# Editing a nanobody against ribosomal protein bS20

A lone tyrosine is the only aromatic residue in this site on bS20, a small ribosomal subunit protein from Actinomycetota. Around it lie helical surfaces and a flexible-looking, glycine-rich tail. The binder is a nanobody, with binding loops CDR1, CDR2 and CDR3. All structures and binding outcomes here are computed, not measured.

Target sequence: MPSCSTCVTFSWFRTITSKRSFKVPAPSKRDKQSARTHELNKPVRTRLRNISKNFYKAIESGDTERATQLRDDAQKAYDKAASKGIIHPNKASRKTSRLDKALAGTGSEA

Starting nanobody: QVQLQESGGGLVQPGGSLRLSCAASGDFSKFISVGWYRQAPGHQRELVAVKRAVRPDEYTESVKGRFTISRDNARKMVYLQMNSLKPEDTAVYYCNARRFAYNDGPPSWYDYWGQGTQVTVSS

This is the structural model for those sequences.
Amino acid sequence: MPSCSTCVTFSWFRTITSKRSFKVPAPSKRDKQSARTHELNKPVRTRLRNISKNFYKAIESGDTERATQLRDDAQKAYDKAASKGIIHPNKASRKTSRLDKALAGTGSEA
Amino acid sequence: QVQLQESGGGLVQPGGSLRLSCAASGDFSKFISVGWYRQAPGHQRELVAVKRAVRPDEYTESVKGRFTISRDNARKMVYLQMNSLKPEDTAVYYCNARRFAYNDGPPSWYDYWGQGTQVTVSS
Repeated sequence: MPSCSTCVTFSWFRTITSKRSFKVPAPSKRDKQSARTHELNKPVRTRLRNISKNFYKAIESGDTERATQLRDDAQKAYDKAASKGIIHPNKASRKTSRLDKALAGTGSEA
Repeated sequence: QVQLQESGGGLVQPGGSLRLSCAASGDFSKFISVGWYRQAPGHQRELVAVKRAVRPDEYTESVKGRFTISRDNARKMVYLQMNSLKPEDTAVYYCNARRFAYNDGPPSWYDYWGQGTQVTVSS
């Protein structure tokens, strides 16, 4: 319970209580667990982003053989991340579908 | 900058043949698909044939078995061999090429079009 809410006259003005440190509420158990999970999953998310980036670069250069291999690699990585709960299965499916559309040349014009 | 130039159109009798050519300038290797479209007076432009890098060639139903698309990367050319021509094939034929551009935003497709070449099939 913040003690500043019980100060009747100037409880919220910093100039009156400037020397008192304001206690920030401690992170909840859920907040701490979310921060740890985010840090553990960050290298996986970075790998996912890099694989897809390399795929689009291959498409841009016209290297469709490499792009096909990268598409397969990305699908495997997305599916693995989804099975570990790092990304939602629907997100994995949408990302794979976007790669397939790019490989087929059926995407929207910019 | 890529430019496309069609040639090979003309007047032909029903049952005849024509070969359309599309010459590309610039970096042809980046085109992931190349194709031919046509537009008859009073109609919308329609797909005739497309050659995709990782998909089978696709043809509109009315030209299957009669038209063949091909691509020559060394010469930077796209061809459309048109056999057994019919009056319904009369149209302006356009060469199309598509490439992909990657950027930090959404992935983007770019289409390039030629000026068109007239094909007329009449007795």

Numbering runs sequentially along each chain, without an antibody scheme. Each candidate edits the working design, the best nanobody so far, and is compared with it.

## 1. F100R

A quick check on F100R: gain, loss or wash?

Result: A large predicted loss. In CDR3, F100 rests against target Y56 and I59, while the arginine candidate has no reliable pose. A charged side chain probably suits this hydrophobic patch poorly.

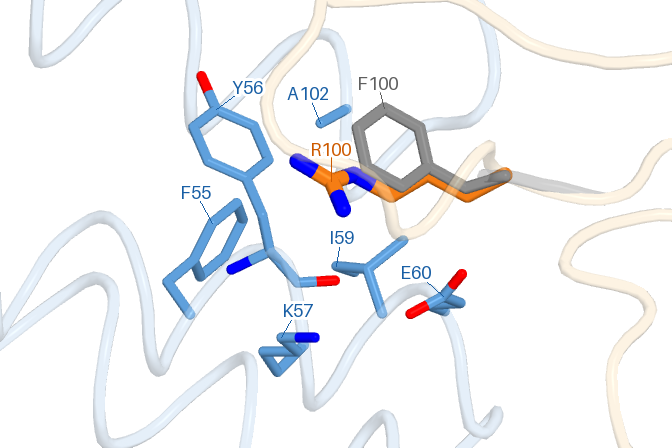
F100R near target Y56, I59 and E60, with the old side chain gray, the new one orange and target residues blue. In every panel, a dashed line is a polar contact in that particular model; the description keeps to bonds found in a majority of the models.

## 2. R52E

Does R52E bind more tightly than the working design?

Result: No, less tightly, as modelled. R52 in CDR2 hydrogen-bonds to the backbone of target A104. Glutamate cannot donate such a bond, which may explain why its placement is uncertain.

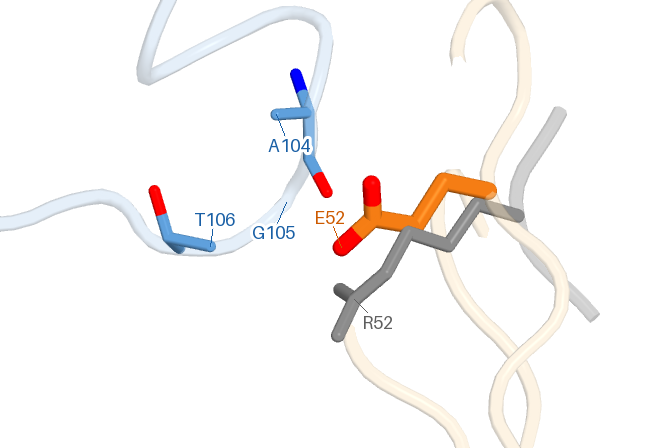
R52E near target A104, G105 and T106.

## 3. W109D

Is binding gained or reduced with W109D?

Result: Sharply reduced, in the prediction. CDR3's W109 covers target A102, G105, G107 and S108, and makes a backbone-to-backbone hydrogen bond with target A110. Small, charged aspartate gives no dependable pose, suggesting that the tail needs a broad surface to lie against.

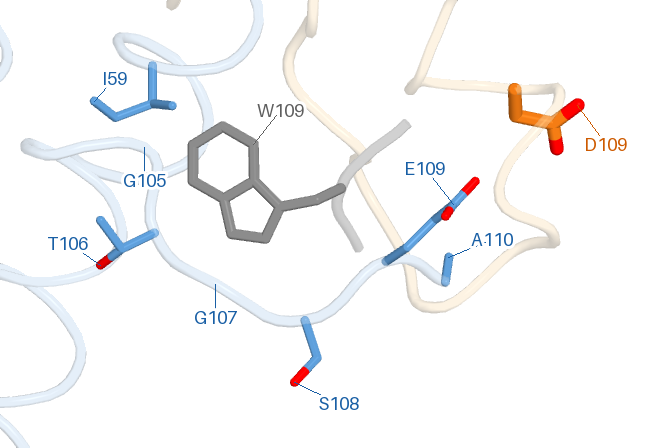
W109D near target G105, G107, S108 and A110.

## 4. Y102D

Does Y102D leave binding intact?

Result: No, it badly impairs predicted binding. Y102 in CDR3 lies along target K53, Y56, K57 and E60, and its backbone hydrogen-bonds to E60. Aspartate cannot be placed convincingly, perhaps because it removes the ring and brings negative charge near E60.

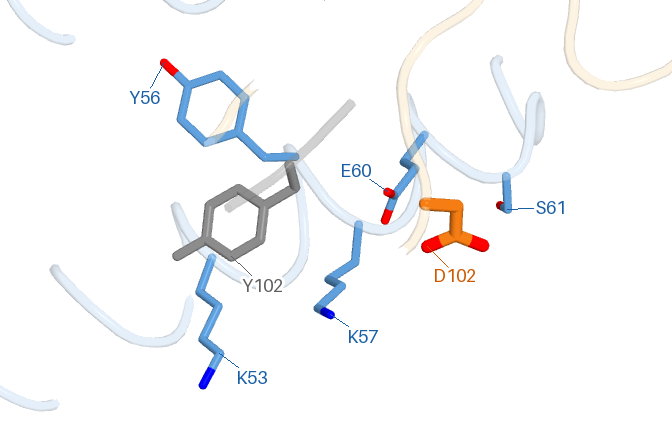
Y102D near target K53, Y56, K57 and E60.

## 5. A101R

Is A101R worse at binding than the working design?

Result: No, it is predicted to be better, and is carried forward. At this CDR3 position, alanine and arginine both only graze target E60. The new contacts arise elsewhere: binder K30 meets target S61, binder R52 meets target T106, and binder R99 hydrogen-bonds to the E60 backbone. The benefit may therefore be indirect, through how the loop sits.

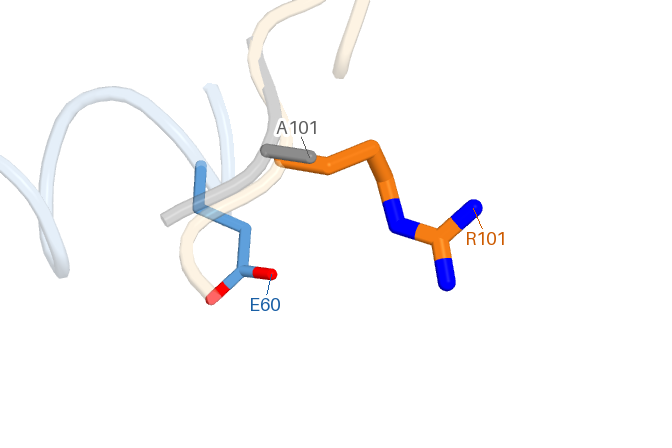
A101R near target E60.

## 6. R98Y

Does R98Y favour or disfavour binding?

Result: It strongly disfavours predicted binding. R98 in CDR3 hydrogen-bonds to the backbones of target G105 and G107. Tyrosine yields no trustworthy pose, probably because one hydroxyl on a rigid ring cannot replace arginine's several donors.

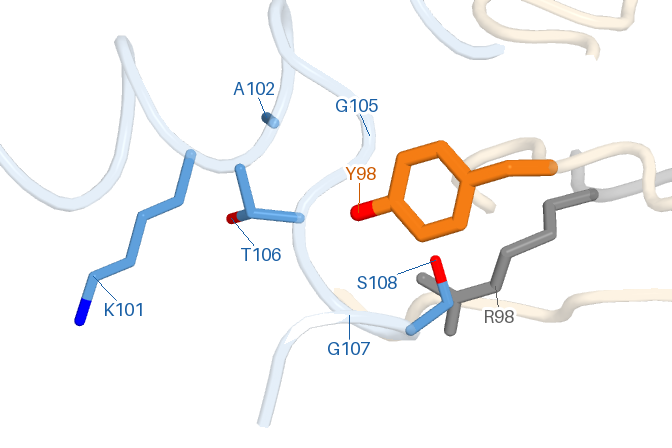
R98Y near target G105, T106 and G107.

## 7. S29R

Is S29R a gain, a loss or a wash?

Result: A predicted wash, so serine stays. S29 in CDR1 skims target S61 and G62, and arginine skims only G62. Binder R52 loses its contact with target T106 at little apparent cost. Position 29 seems peripheral.

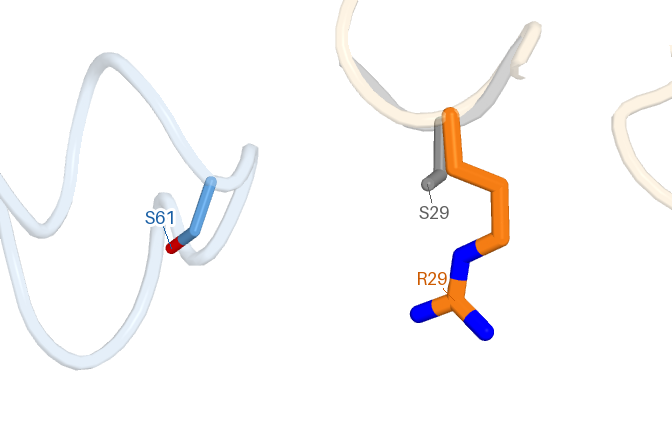
S29R near target S61.

## 8. I32F

Does I32F tighten binding relative to the working design?

Result: No, predicted binding is far weaker. I32 in CDR1 nestles against target I59, whereas the phenylalanine candidate has no clear pose. Both side chains are hydrophobic, so the ring's size or shape is the likely problem.

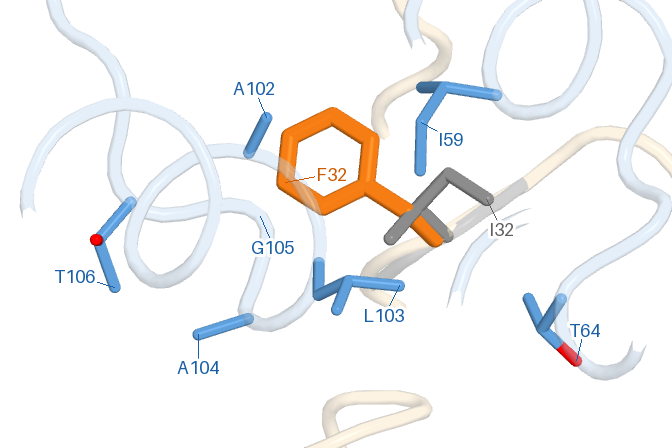
I32F near target I59, T64 and L103.

## 9. R55D, R101A and Y102H

Is binding gained or reduced with R55D, R101A and Y102H together?

Result: Greatly reduced, by prediction, with no reliable pose. Beforehand, CDR2's R55 leans on target A104. In CDR3, R101 grazes target E60 and Y102 spans target K53, Y56 and K57. The edits reverse a charge, undo an earlier gain and shrink a ring, and their effects cannot be separated here.

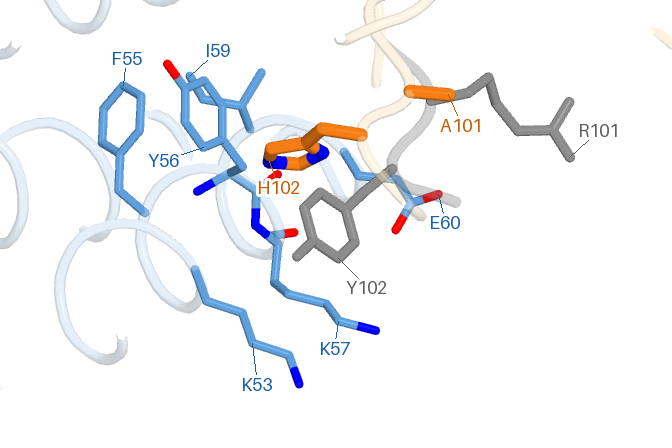
Y102H and R101A near target K53, Y56, K57 and E60.

## 10. R99N

Does R99N leave binding intact?

Result: No, it impairs modelled binding. R99 in CDR3 hydrogen-bonds to the backbone of target E60, but asparagine makes no lasting target contact, probably for lack of reach. Binder I32 also loses its hold on target I59.

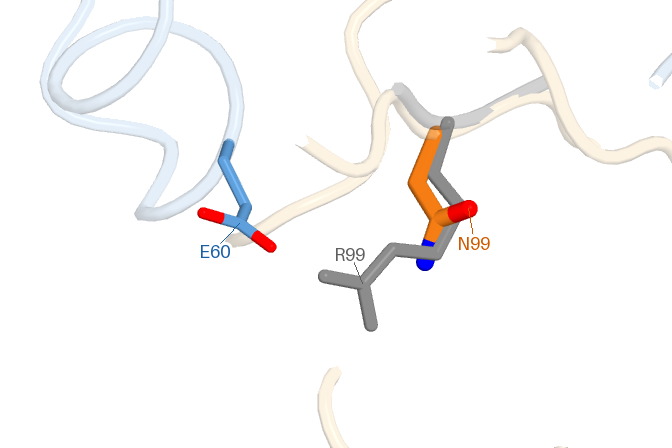
R99N near target E60.

## 11. S33V

Does S33V bind worse than the working design?

Result: No, it is computed to bind better, and joins the working design. In CDR1, serine only brushes target A104 and G105, while valine sits firmly against G105. Neighbouring binder I32 gains target G62 and T64, though binder R52 lets go of target T106. Valine's branched side chain plausibly fills space beside the glycine.

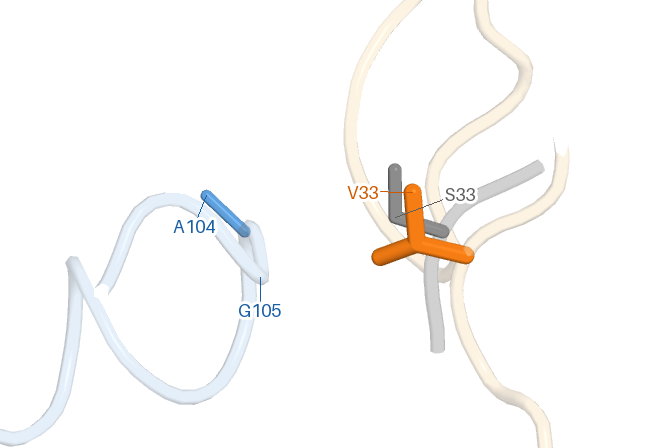
S33V near target A104 and G105.

## 12. A53S, F100L and P106H

Do A53S, F100L and P106H together favour or disfavour binding?

Result: They favour predicted binding, and all three are kept. In CDR2, S53 touches target T64 as alanine does. In CDR3, L100 retains phenylalanine's contacts with target Y56, I59 and E60, while neither residue at 106 steadily touches the target. Binder I32 loses target G62. These contacts do not explain the gain, and no single edit can be credited, but position 100 evidently need not be aromatic.

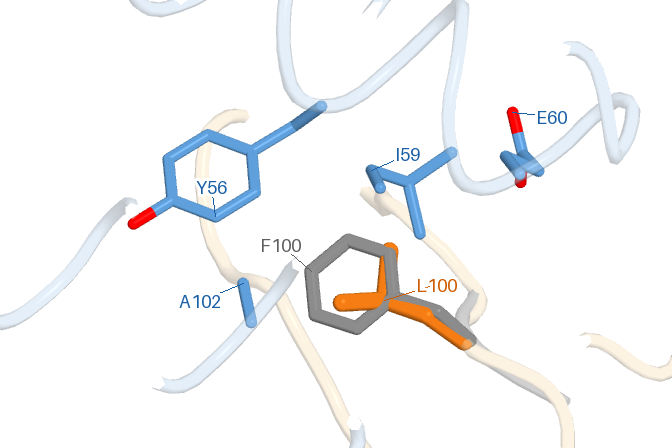
F100L near target Y56, I59 and E60.

## 13. Y110W

A quick check on Y110W: gain, loss or wash?

Result: A large loss in predicted binding, with no convincing pose. CDR3's Y110 touches target A110 in the starting design but has no steady target contact by now. Contacts therefore leave the result unexplained, although the larger ring might disturb the loop.

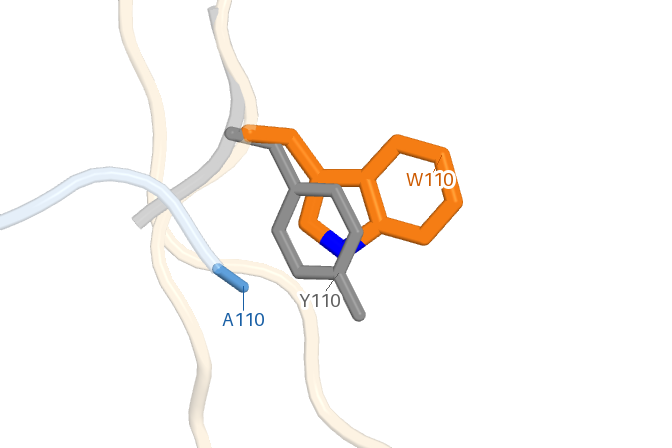
Y110W near target A110.

## 14. R101H

Does R101H bind more tightly than the working design?

Result: No, it is expected to bind far less tightly. R101 in CDR3 has only glancing contact with target E60, yet histidine leaves the pose unresolved. That contact hardly accounts for the loss, so an effect on loop shape is possible.

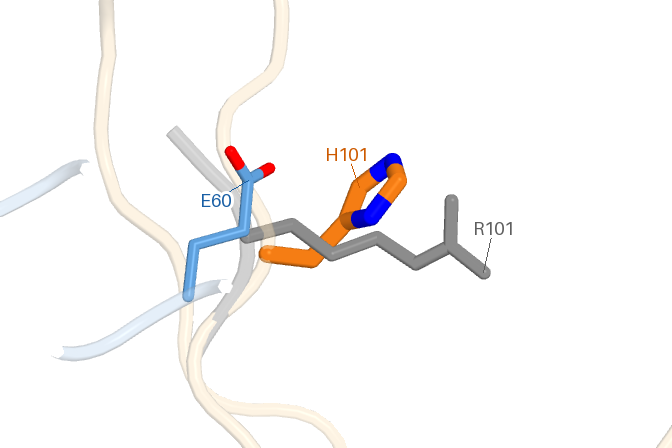
R101H near target E60.

## 15. V54G

Is binding gained or reduced with V54G?

Result: Heavily reduced, as modelled. V54 in CDR2 presses against target L103. Glycine removes that hydrophobic side chain and adds flexibility, either of which could explain why no dependable pose emerges.

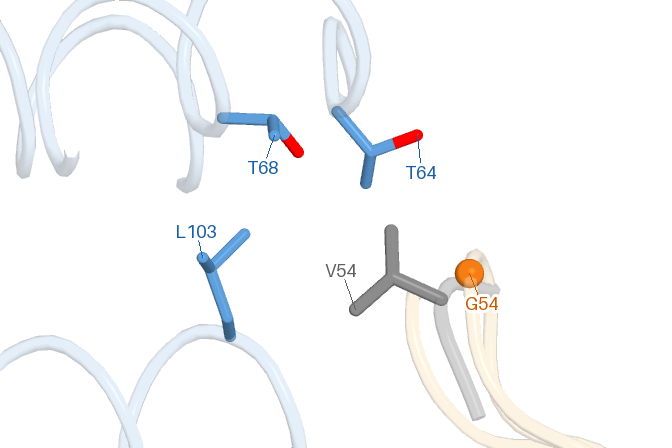
V54G near target T64, T68 and L103.

## 16. R55N

Does binding stay intact with R55N?

Result: No, predicted binding suffers severely. R55 in CDR2 rests on target A104, and the asparagine candidate has no secure placement. Arginine's length may matter, as may its charge near target D100, although no salt bridge is seen.

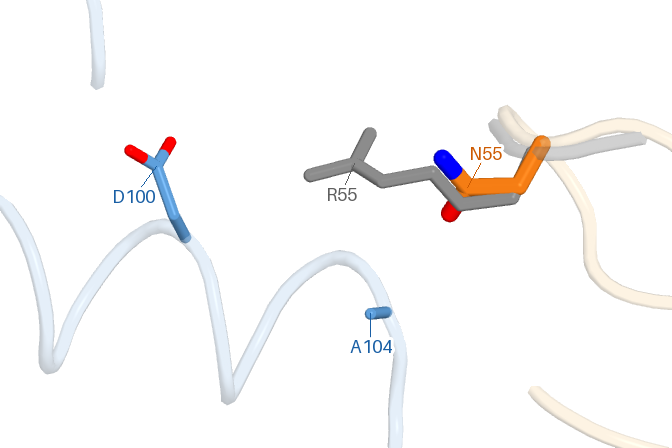
R55N near target D100 and A104.

## 17. R101N, Y102H and D111R

Is the candidate with R101N, Y102H and D111R worse at binding than the working design?

Result: No, they are comparable in predicted binding, and the working design stands. All three edits lie in CDR3. N101 gives up arginine's light touch on target E60. H102 keeps target Y56 and a hydrogen bond to E60, but loses K53 and K57. D111 sits against the like-charged target E109, whereas R111 only brushes target G105 and A110.

The pose also shifts. Binder Y37 hydrogen-bonds to the backbone of target S108 and meets A110, and binder I32 trades target T64 for E60. Binder K30 and V33 lose target S61 and G105, respectively. New contacts and relief of charge repulsion may offset the losses.

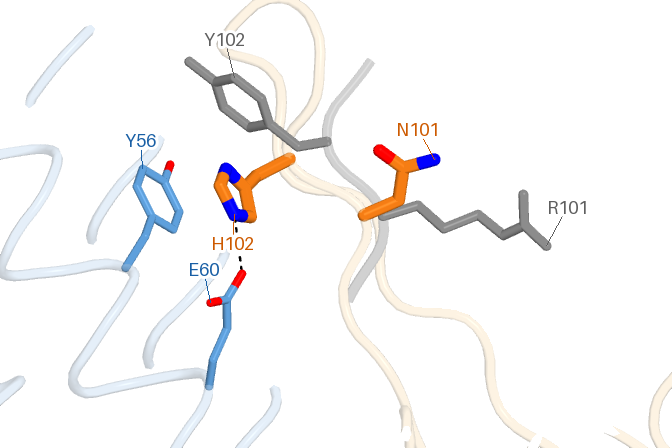
Y102H and R101N near target Y56 and E60.

## 18. S29N, R98N and W109N

Do S29N, R98N and W109N together favour or disfavour binding?

Result: They strongly disfavour modelled binding, leaving no credible pose. CDR1's S29 only skims target S61 and G62, but CDR3's R98 and W109 hold the target's tail around G105 and G107. Shortening those two is the likelier cause, given the earlier single edits there, though this candidate cannot isolate it.

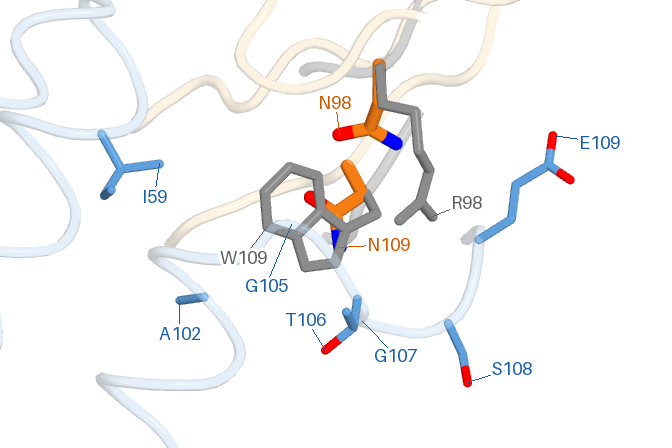
W109N and R98N near target A102, G105 and G107.

## 19. R52Y

Is R52Y a gain, a loss or a wash?

Result: A large predicted loss. CDR2's R52 hydrogen-bonds to the backbone of target A104, and tyrosine, like glutamate, gives no reliable pose. Both results suggest a need for a long, flexible, positively charged donor.

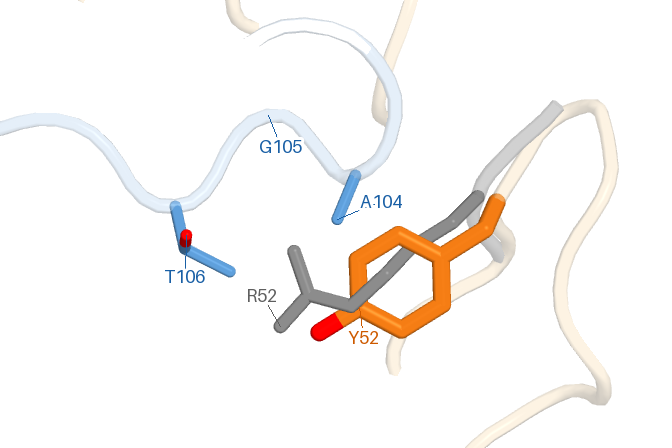
R52Y near target A104, G105 and T106.

## What does this target want from a binder?

The best design overall comes from candidate 12 and carries S33V, A53S, F100L, A101R and P106H. It is predicted to bind far better than the start, with a confidently modelled interface.

Final nanobody: QVQLQESGGGLVQPGGSLRLSCAASGDFSKFIVVGWYRQAPGHQRELVAVKRSVRPDEYTESVKGRFTISRDNARKMVYLQMNSLKPEDTAVYYCNARRLRYNDGHPSWYDYWGQGTQVTVSS

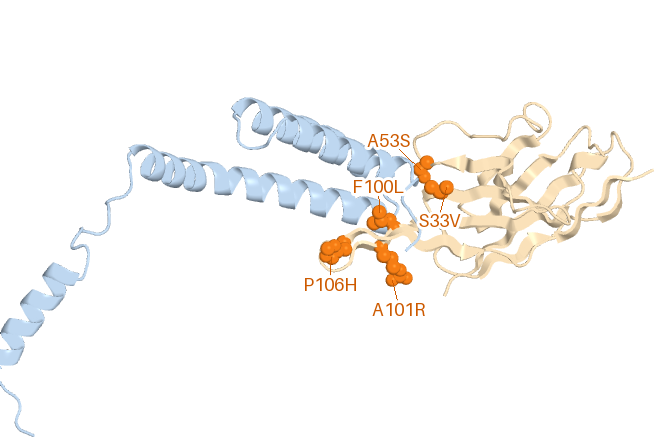
The final complex, with the target pale blue, the binder pale orange and side chains that differ from the start as orange spheres.

The predictions favour arginines at binder positions 52, 98 and 99, bonding to the target backbone at A104, G105/G107 and E60, respectively. They also favour arginine at 55, against target A104, and at 101, despite its minimal contact.

On the target's Y56 and I59 patch, they favour a hydrophobic side chain at binder 100, with a ring at 102 alongside Y56. Compact, branched residues suit binder 32, 33 and 54, against target I59, G105 and L103. The tail appears to want binder W109's broad ring.

The predictions argue against arginine at binder 100, aspartate at 102 or 109, bulkier rings at 32 or 110, glycine at 54 and histidine at 101. Above all, they favour keeping the arginines that reach the target's backbone, since shorter or aromatic replacements there all lower predicted binding.